User: A methionine lies among the strands of the site on my target, the DUF4258 domain-containing protein from Actinomycetes.

Target: MRIHLGLVTATPSVERKLRSKHRGLTLADVRAAIQWPAVCASAWDDHPEYGRRLMAIGNDGRGEIVCYLTPIPYWDEDADTWALRTAWRL

Starting nanobody: EVQLQESGGGLVQAGGSLRLSCAASGSISSYDIMGWYRQAPGKQREVVAVILITGKELYVDSVKGRFTISRDNAKNTVYLQMNSLKPEDTAVYYCNVRTIGLGGLAEWGKGTLVTVSS

Backbone model:
């Protein structure tokens, strides 16, 4: 399969944003919802200013989490490693 | 609150097709995400496909290119077109609607059984 979220990473800045502005959401919560072997639904999202991002929805056992990610490196749609850009708990 | 009723499940040969319908008892326009989930015997319920109120469709990789989610707001109905069915698609399929944000309202249907024989 072309989309494999083998490792989801986040910068300290992204982690702080999730904690402070997204109701205490953590990278661990996101990984539980979308990082392999978790099952998540996904689609590419083309934004005119931010470019192409993967949108993913999964469940961490407490509920649904929506994420936007970019591959590392950003041009490699077959990447195993992905950078979390933002996420919300539903 | 709405109530959801799934239909269209049944027994089908591998390679065949089914169309699931999820009829809501009222307007679905107040819900942000509508979706299909499935649960195979002895396994946890897992997402299959979701459609956002914007029309954006998301799929689990195992069904991409084979399944299509859609909705008809005039009929308050969500559909799942399932093509090229495989035995591993055998499960009870559940419809769900929910809001985005604050631990939002979610409604679940009672499920419809899909059995795919080899």
């Amino acid at each position: 399969m072309r989309i494999h979220l083998g490792l989801v990473t986040a910068t300290p800045s992204v982690e702080r944003k999730l904690r402070s502005k997204h109701r205490g959401l953590t990278l661990a919560d996101v990984r539980a919802a979308i990082q392999w072997p978790a099952v998540c639904a996904s689609a590419w999202d083309d934004h005119p200013e931010y470019g192409r991002r993967l949108m993913a929805i999964g469940n961490d056992g407490r509920g649904e989490i929506v994420c936007y990610l970019t591959p590392i490196p950003y041009w490699d749609e077959d990447a195993d490693t992905w950078a979390l850009r933002t996420a919300w708990r539903l | 609150e709405v109530q959801l009723q799934e239909s269209g499940g049944g027994l089908v040969q591998a390679g065949g097709s089914l169309r699931l319908s999820c009829a809501a008892s009222g307007s679905i326009s107040s819900y942000d995400i509508m979706g299909w989930y499935r649960q195979a015997p002895g396994k946890q319920r897992e997402v299959v496909a979701v459609i956002l109120i914007t029309g954006k469709e998301l799929y689990v990789d195992s069904v991409k290119g084979r399944f299509t989610i859609s909705r008809d707001n005039a009929k308050n109905t969500v559909y799942l077109q399932m093509n090229s069915l495989k035995p591993e698609d055998t499960a009870v399929y559940y419809c769900n609607v929910r809001t985005i944000g604050l631990g939002g309202l979610a409604e679940w249907g009672k499920g419809t059984l899909v059995t795919v024989s080899s």

How should I read the results?

Reply: Every structure is predicted, and all statements about binding are inferred from those models, without measurement. Numbering runs sequentially along each chain, following no antibody scheme. Each round mutates the parent sequence, the best binder so far.

User: Binder Lys56 in CDR2 forms a salt bridge with target Asp45 and a hydrogen bond to the Trp44 backbone. Binder Ile100 in CDR3 touches target Leu90. What does K56V/I100A do?

Reply: Predicted affinity decreases sharply, and no reliable complex emerges. Either shortened side chain could be responsible.

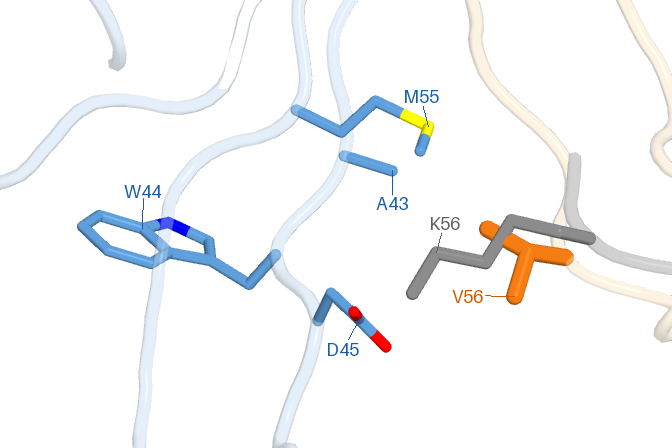
K56V near target Trp44 and Asp45, with the old side chain gray, the new one orange and target residues blue. These views use one predicted model apiece and draw its polar contacts as dashes; the text counts only contacts that most of the models share.

User: What about V50Y, where the CDR2 valine only grazes target Ile57?

Reply: Predicted affinity increases, and this becomes the parent sequence. The tyrosine rests against target Ala41 and Ile57 and hydrogen-bonds to Glu64, so its longer reach probably helps.

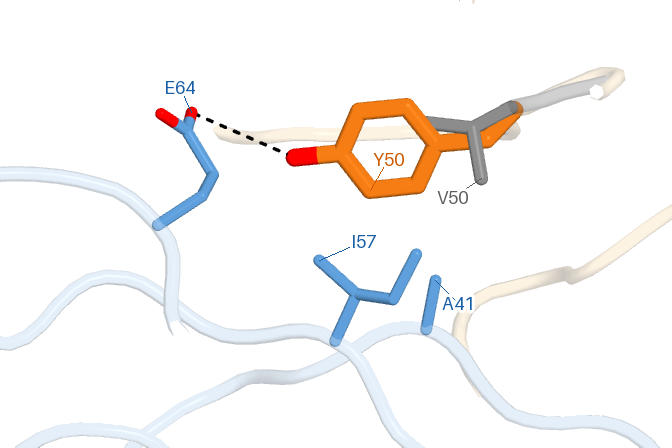
V50Y with target Ala41, Ile57 and Glu64.

User: And I33Y/K56W? The CDR1 isoleucine touches target Leu90, and the lysine meets target Trp44, Asp45 and now Met55.

Reply: The model finds binding much less likely and cannot place the nanobody confidently. Either large ring might crowd the interface.

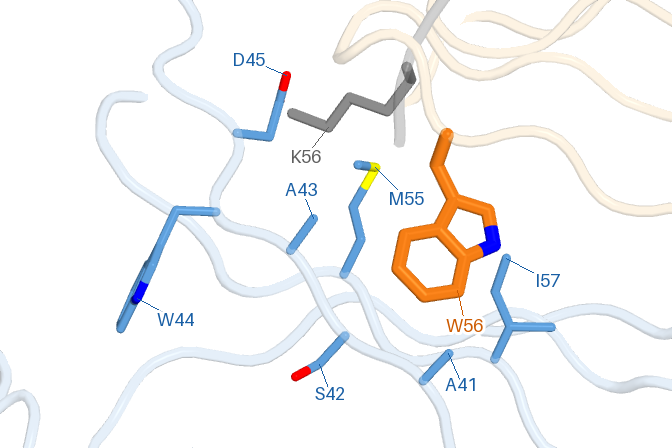
K56W beside target Trp44, Asp45 and Met55.

User: I33L/L52T/E57L/L102N changes residues that respectively touch target Leu90 and Met55 and brush Ala43 and Arg23. What happens?

Reply: Predicted affinity falls steeply. Without a dependable structure, the loss cannot be traced to one mutation.

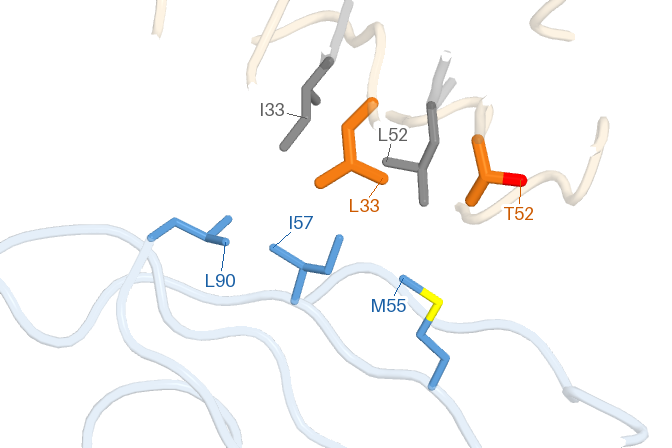
I33L and L52T near target Met55, Ile57 and Leu90.

User: How does Y50H/L58I fare? The tyrosine contacts target Ala41, Ile57 and Glu64, while the CDR2 leucine sits among target Ala41, Ser42, Met55 and Ile57.

Reply: It is far less likely to bind, by the model, and its placement is uncertain. Reshaping two neighbouring side chains may spoil their shared packing.

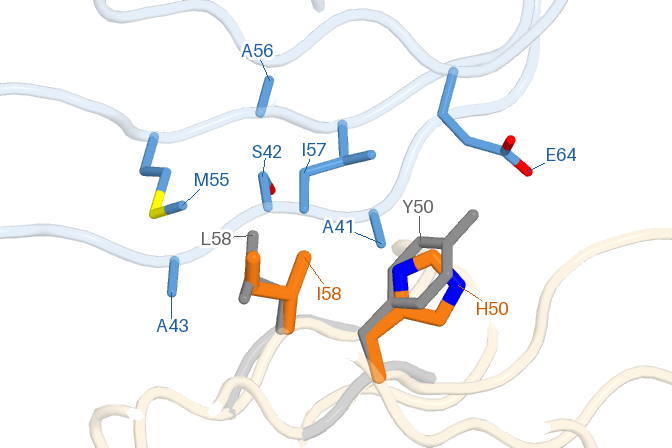
Y50H/L58I overlaid on the parent pose, near target Ala41, Ile57 and Glu64.

User: Y50Q/L58R/Y59W/R98I changes that pair again, plus binder Tyr59, whose backbone bonds to target Ser42, and binder Arg98, which pairs with target Glu64. The result?

Reply: A large decrease in predicted affinity, with no trustworthy complex. Placing a charge on a hydrophobic patch and removing a salt bridge are both plausible costs.

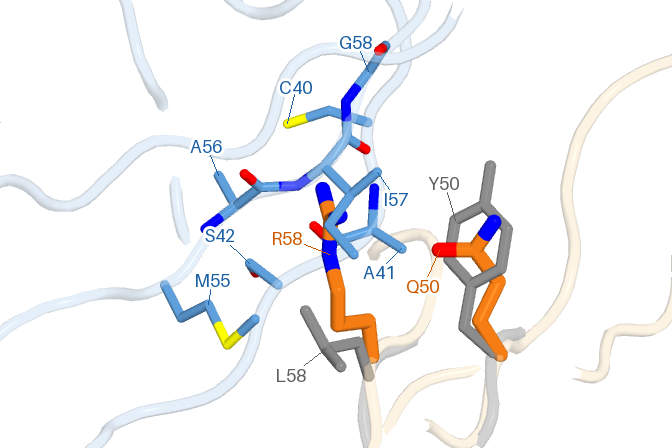
L58R and Y50Q overlaid on the parent pose, near target Ala41, Met55 and Ile57.

User: What of L58F/Y59D/R98G/I100V? These positions meet the target's Met55 patch, Ser42, Glu64 and Leu90.

Reply: Binding becomes much less likely in the model, which finds no convincing arrangement. Glycine cannot keep the salt bridge, though any of the mutations may contribute.

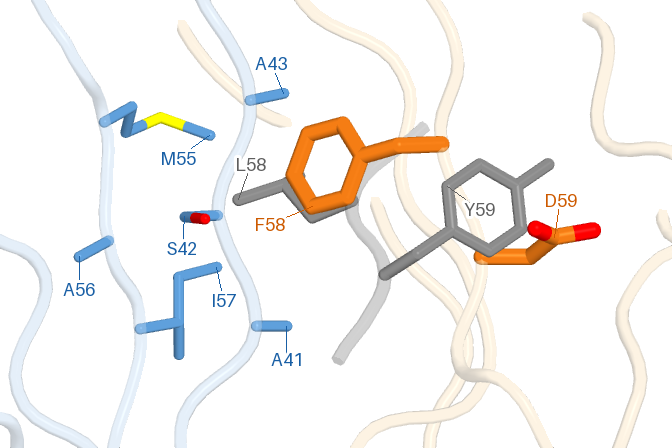
L58F and Y59D near target Ser42, Met55 and Ile57.

User: And L58N alone, replacing the leucine against target Ala41, Ser42, Met55 and Ile57?

Reply: Predicted affinity drops sharply, leaving no reliable placement. This isolates binder position 58, where a polar amide probably cannot replace leucine's hydrophobic packing.

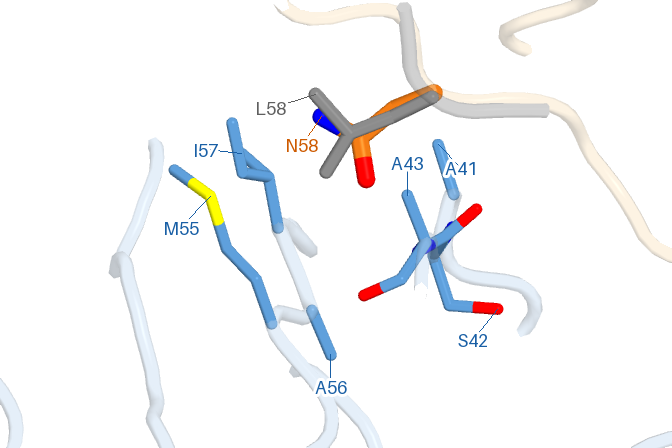
L58N overlaid on the parent pose, near target Ala41, Met55 and Ile57.

User: In L52M/K56H, both old residues touch target Met55, and the lysine also holds Trp44 and Asp45. What follows?

Reply: Predicted affinity decreases. Both replacements still touch target Met55, and histidine hydrogen-bonds to Asp45. The salt bridge and the bond to target Trp44 disappear, perhaps without enough compensation.

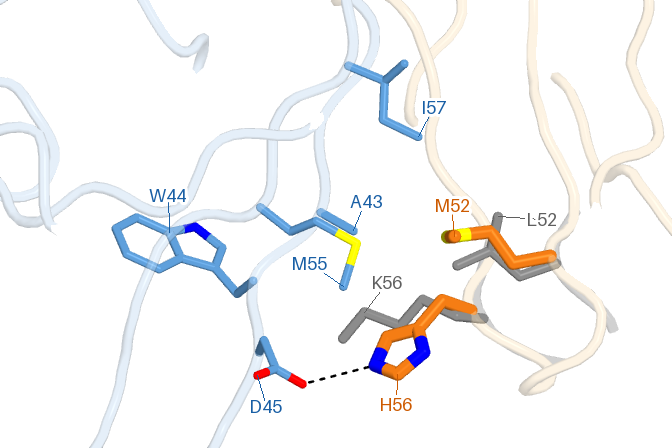
L52M/K56H with target Trp44, Asp45 and Met55.

User: What about I33P/L58T, at the contacts with target Leu90 and the Met55 patch?

Reply: The model rates it far less likely to bind and gives no firm pose. Proline may distort CDR1, and threonine may underfill the patch.

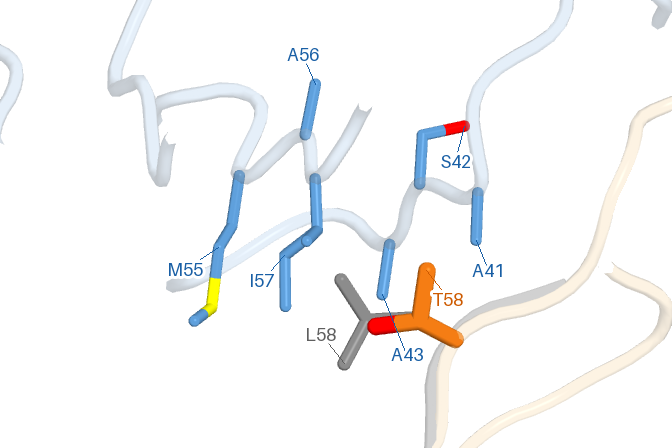
L58T overlaid on the parent pose, near target Ala41, Met55 and Ile57.

User: L58I/G101S changes the same leucine and a CDR3 glycine that skims target Leu90. How does it compare?

Reply: Predicted affinity is much lower, and the geometry is unresolved. Isoleucine's earlier branching may fit poorly, or the loop may miss glycine's flexibility.

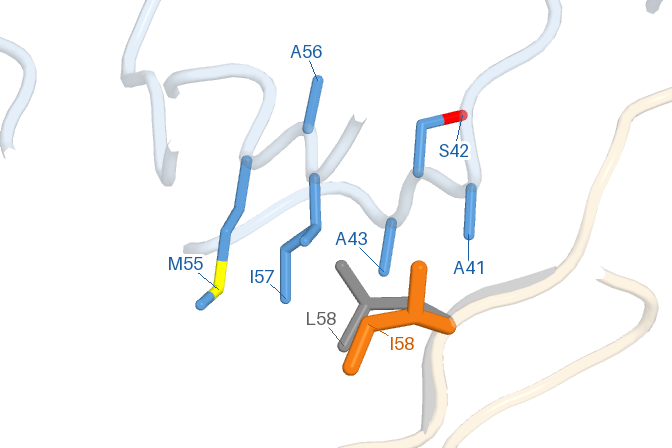
L58I overlaid on the parent pose, near target Ser42, Met55 and Ile57.

User: And L52Q, where the leucine lies against target Met55?

Reply: This single mutation greatly decreases predicted affinity, with no credible complex. A long polar side chain may be a poor partner for methionine.

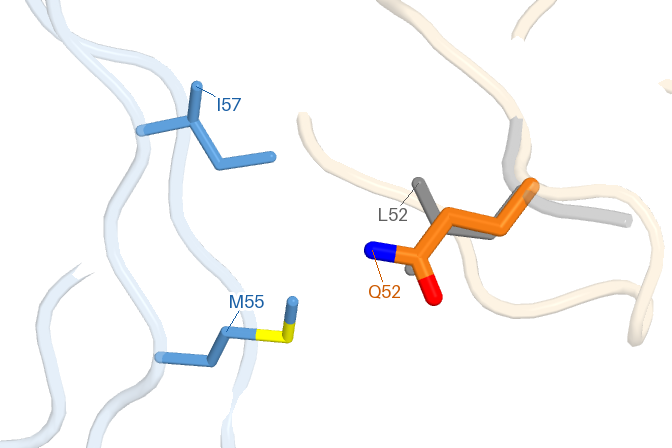
L52Q overlaid on the parent pose, near target Met55 and Ile57.

User: Consider Y50V/K56L/G101K/G103P. The tyrosine contacts target Ala41, Ile57 and Glu64, and the lysine Trp44, Asp45 and Met55. Binder Gly101 skims target Leu90, while binder Gly103 has no steady partner.

Reply: Predicted affinity increases, giving a new parent sequence. The restored valine touches target Ile57, the leucine Ala43 and Asp45, and the proline Arg23, while the new lysine makes no lasting contact. Added packing or a stiffer CDR3 may outweigh the lost polar bonds, but no mutation is isolated.

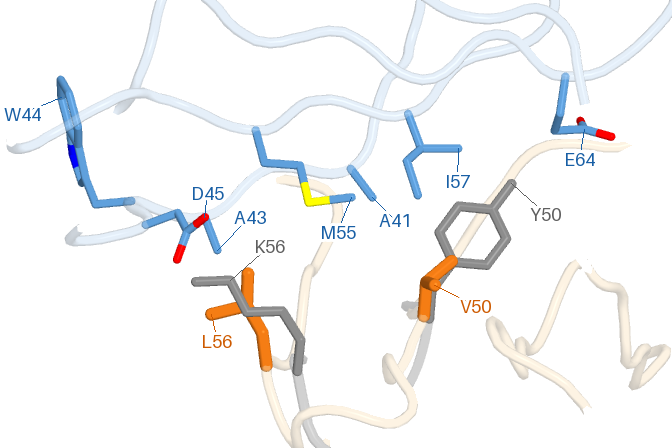
K56L and Y50V with target Ala43, Asp45, Ile57 and Glu64.

User: What does V50F/L52F/L58F/Y59N do? The first three positions cover the area around target Met55 and Ile57, and the fourth pairs with the target's Ser42 backbone.

Reply: By the model, binding is far less likely, with no settled placement. Three added rings may overcrowd the strands.

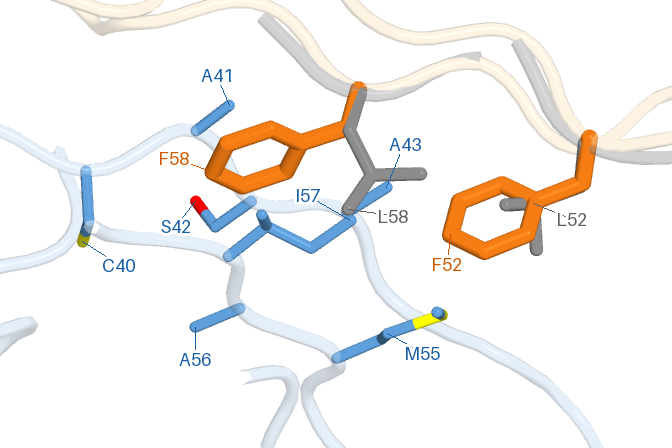
L58F and L52F overlaid on the parent pose, near target Ala41, Met55 and Ile57.

User: And I33L/E57L? The isoleucine touches target Leu90, and the glutamate just reaches target Ala43.

Reply: Predicted affinity rises, and both mutations carry forward. The leucines keep those contacts, while binder Arg45 gains a salt bridge to target Glu64 and binder Asp61 meets target Arg2. The benefit may be indirect.

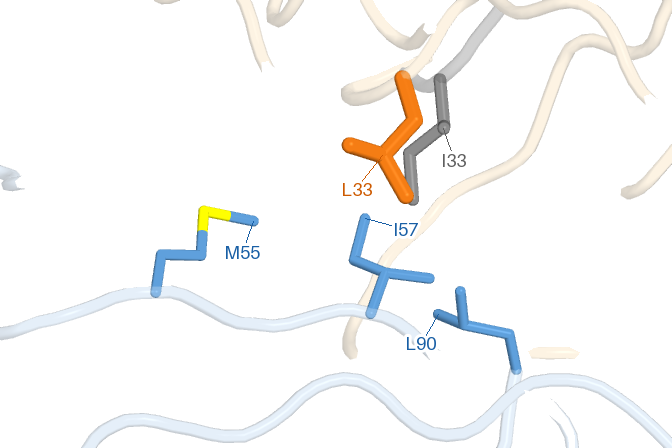
I33L with target Met55, Ile57 and Leu90.

User: In M34L/L52T/I53K/T99N, binder Leu52 touches target Met55, binder Thr99 grazes target Leu90, and the others lack steady contacts. What happens?

Reply: The model makes this more likely to bind, so it becomes the parent sequence. The mutated positions keep their contact pattern, which leaves the gain largely unexplained, though binder Leu56 now reaches target Met55 and binder Val60 target Ala41. I33L, L52T and E57L all featured in the fourth round's loss, suggesting that L102N or the surrounding sequence mattered there.

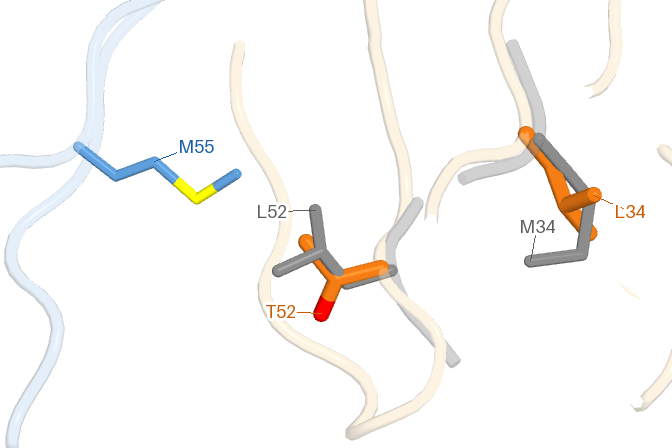
L52T and M34L, shown with target Met55.

User: What about L34M/T52I/L57E/K101R? Binder Leu34 has no steady contact, while the others respectively touch target Met55, brush Ser42 and Ala43, and rest on Trp88.

Reply: Predicted affinity decreases. All four positions keep the same contact pattern, so the contacts do not explain why.

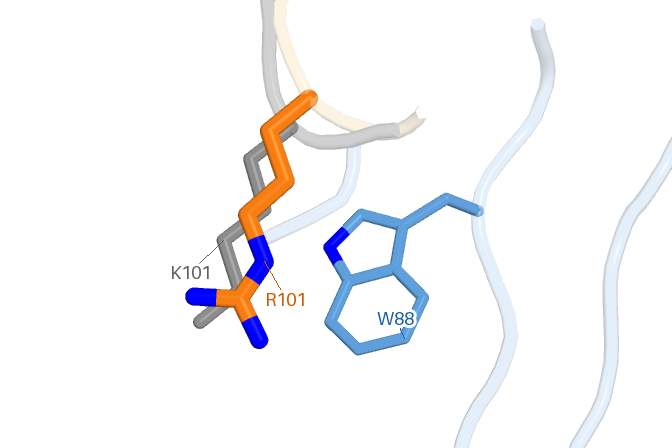
K101R beside target Trp88.

User: And L33Y/L58I? The first leucine touches target Ile57 and Leu90, the second target Ala41, Ser42, Ala43, Met55 and Ile57.

Reply: It is less likely to bind, by the model. The tyrosine meets target Met55, Val66 and Leu90 and hydrogen-bonds to Tyr68, but both positions lose target Ile57. That lost packing may outweigh the new bond.

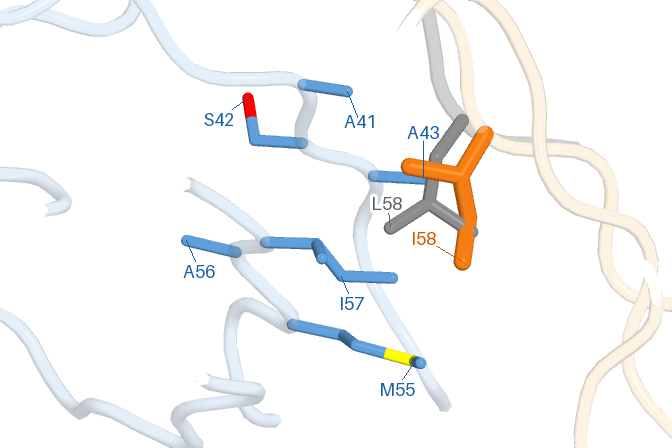
L58I with target Ala41, Met55 and Ile57.

User: L56K/L58A changes that second leucine and the one against target Ala43, Asp45 and Met55. How does it fare?

Reply: Predicted affinity decreases greatly, and the nanobody shifts. The lysine touches target Asp45 and forms a salt bridge with Asp46, but the alanine reaches only Ser42. Losing the hydrophobic anchor is a likely contributor.

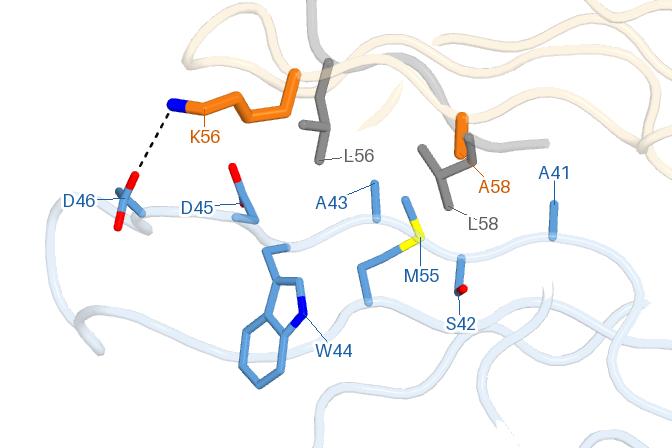
L56K/L58A with target Ser42, Asp45, Asp46 and Met55.

User: Which design comes out best?

Reply: The one from the M34L/L52T/I53K/T99N round, with a confidently modelled interface and far higher predicted affinity than the start. Altogether it carries I33L/M34L/L52T/I53K/K56L/E57L/T99N/G101K/G103P.

Final sequence: EVQLQESGGGLVQAGGSLRLSCAASGSISSYDLLGWYRQAPGKQREVVAVITKTGLLLYVDSVKGRFTISRDNAKNTVYLQMNSLKPEDTAVYYCNVRNIKLPGLAEWGKGTLVTVSS

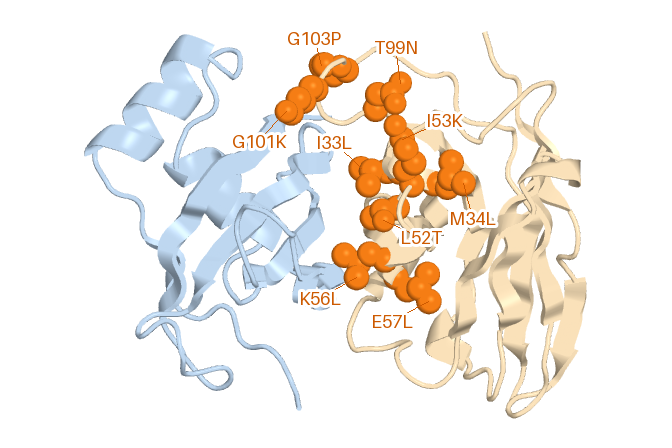
The final complex, with the target pale blue, the binder pale orange and side chains that differ from the start as orange spheres.

User: What does this target want from a binder?

Reply: The predictions favor mostly aliphatic packing across the target's strands. Binder Leu58 is central, covering target Ala41 through Ala43, Met55 and Ile57, and every variant replacing it fares worse. Around it sit binder Val50, Thr52 and Leu56, with tyrosine also workable at 50 and leucine at 52. Binder Leu33 spans target Ile57 and Leu90, while binder Ile100, Lys101 and Pro103 together cover target Trp88, Leu90 and Arg23.

The favored designs also keep binder Tyr59's backbone bond to target Ser42 and binder Arg98's salt bridge to target Glu64, though neither is tested alone. The predictions argue most directly against asparagine at binder position 58 and glutamine at 52, and more tentatively against small, charged or beta-branched residues at 58 and several new aromatic rings in CDR2.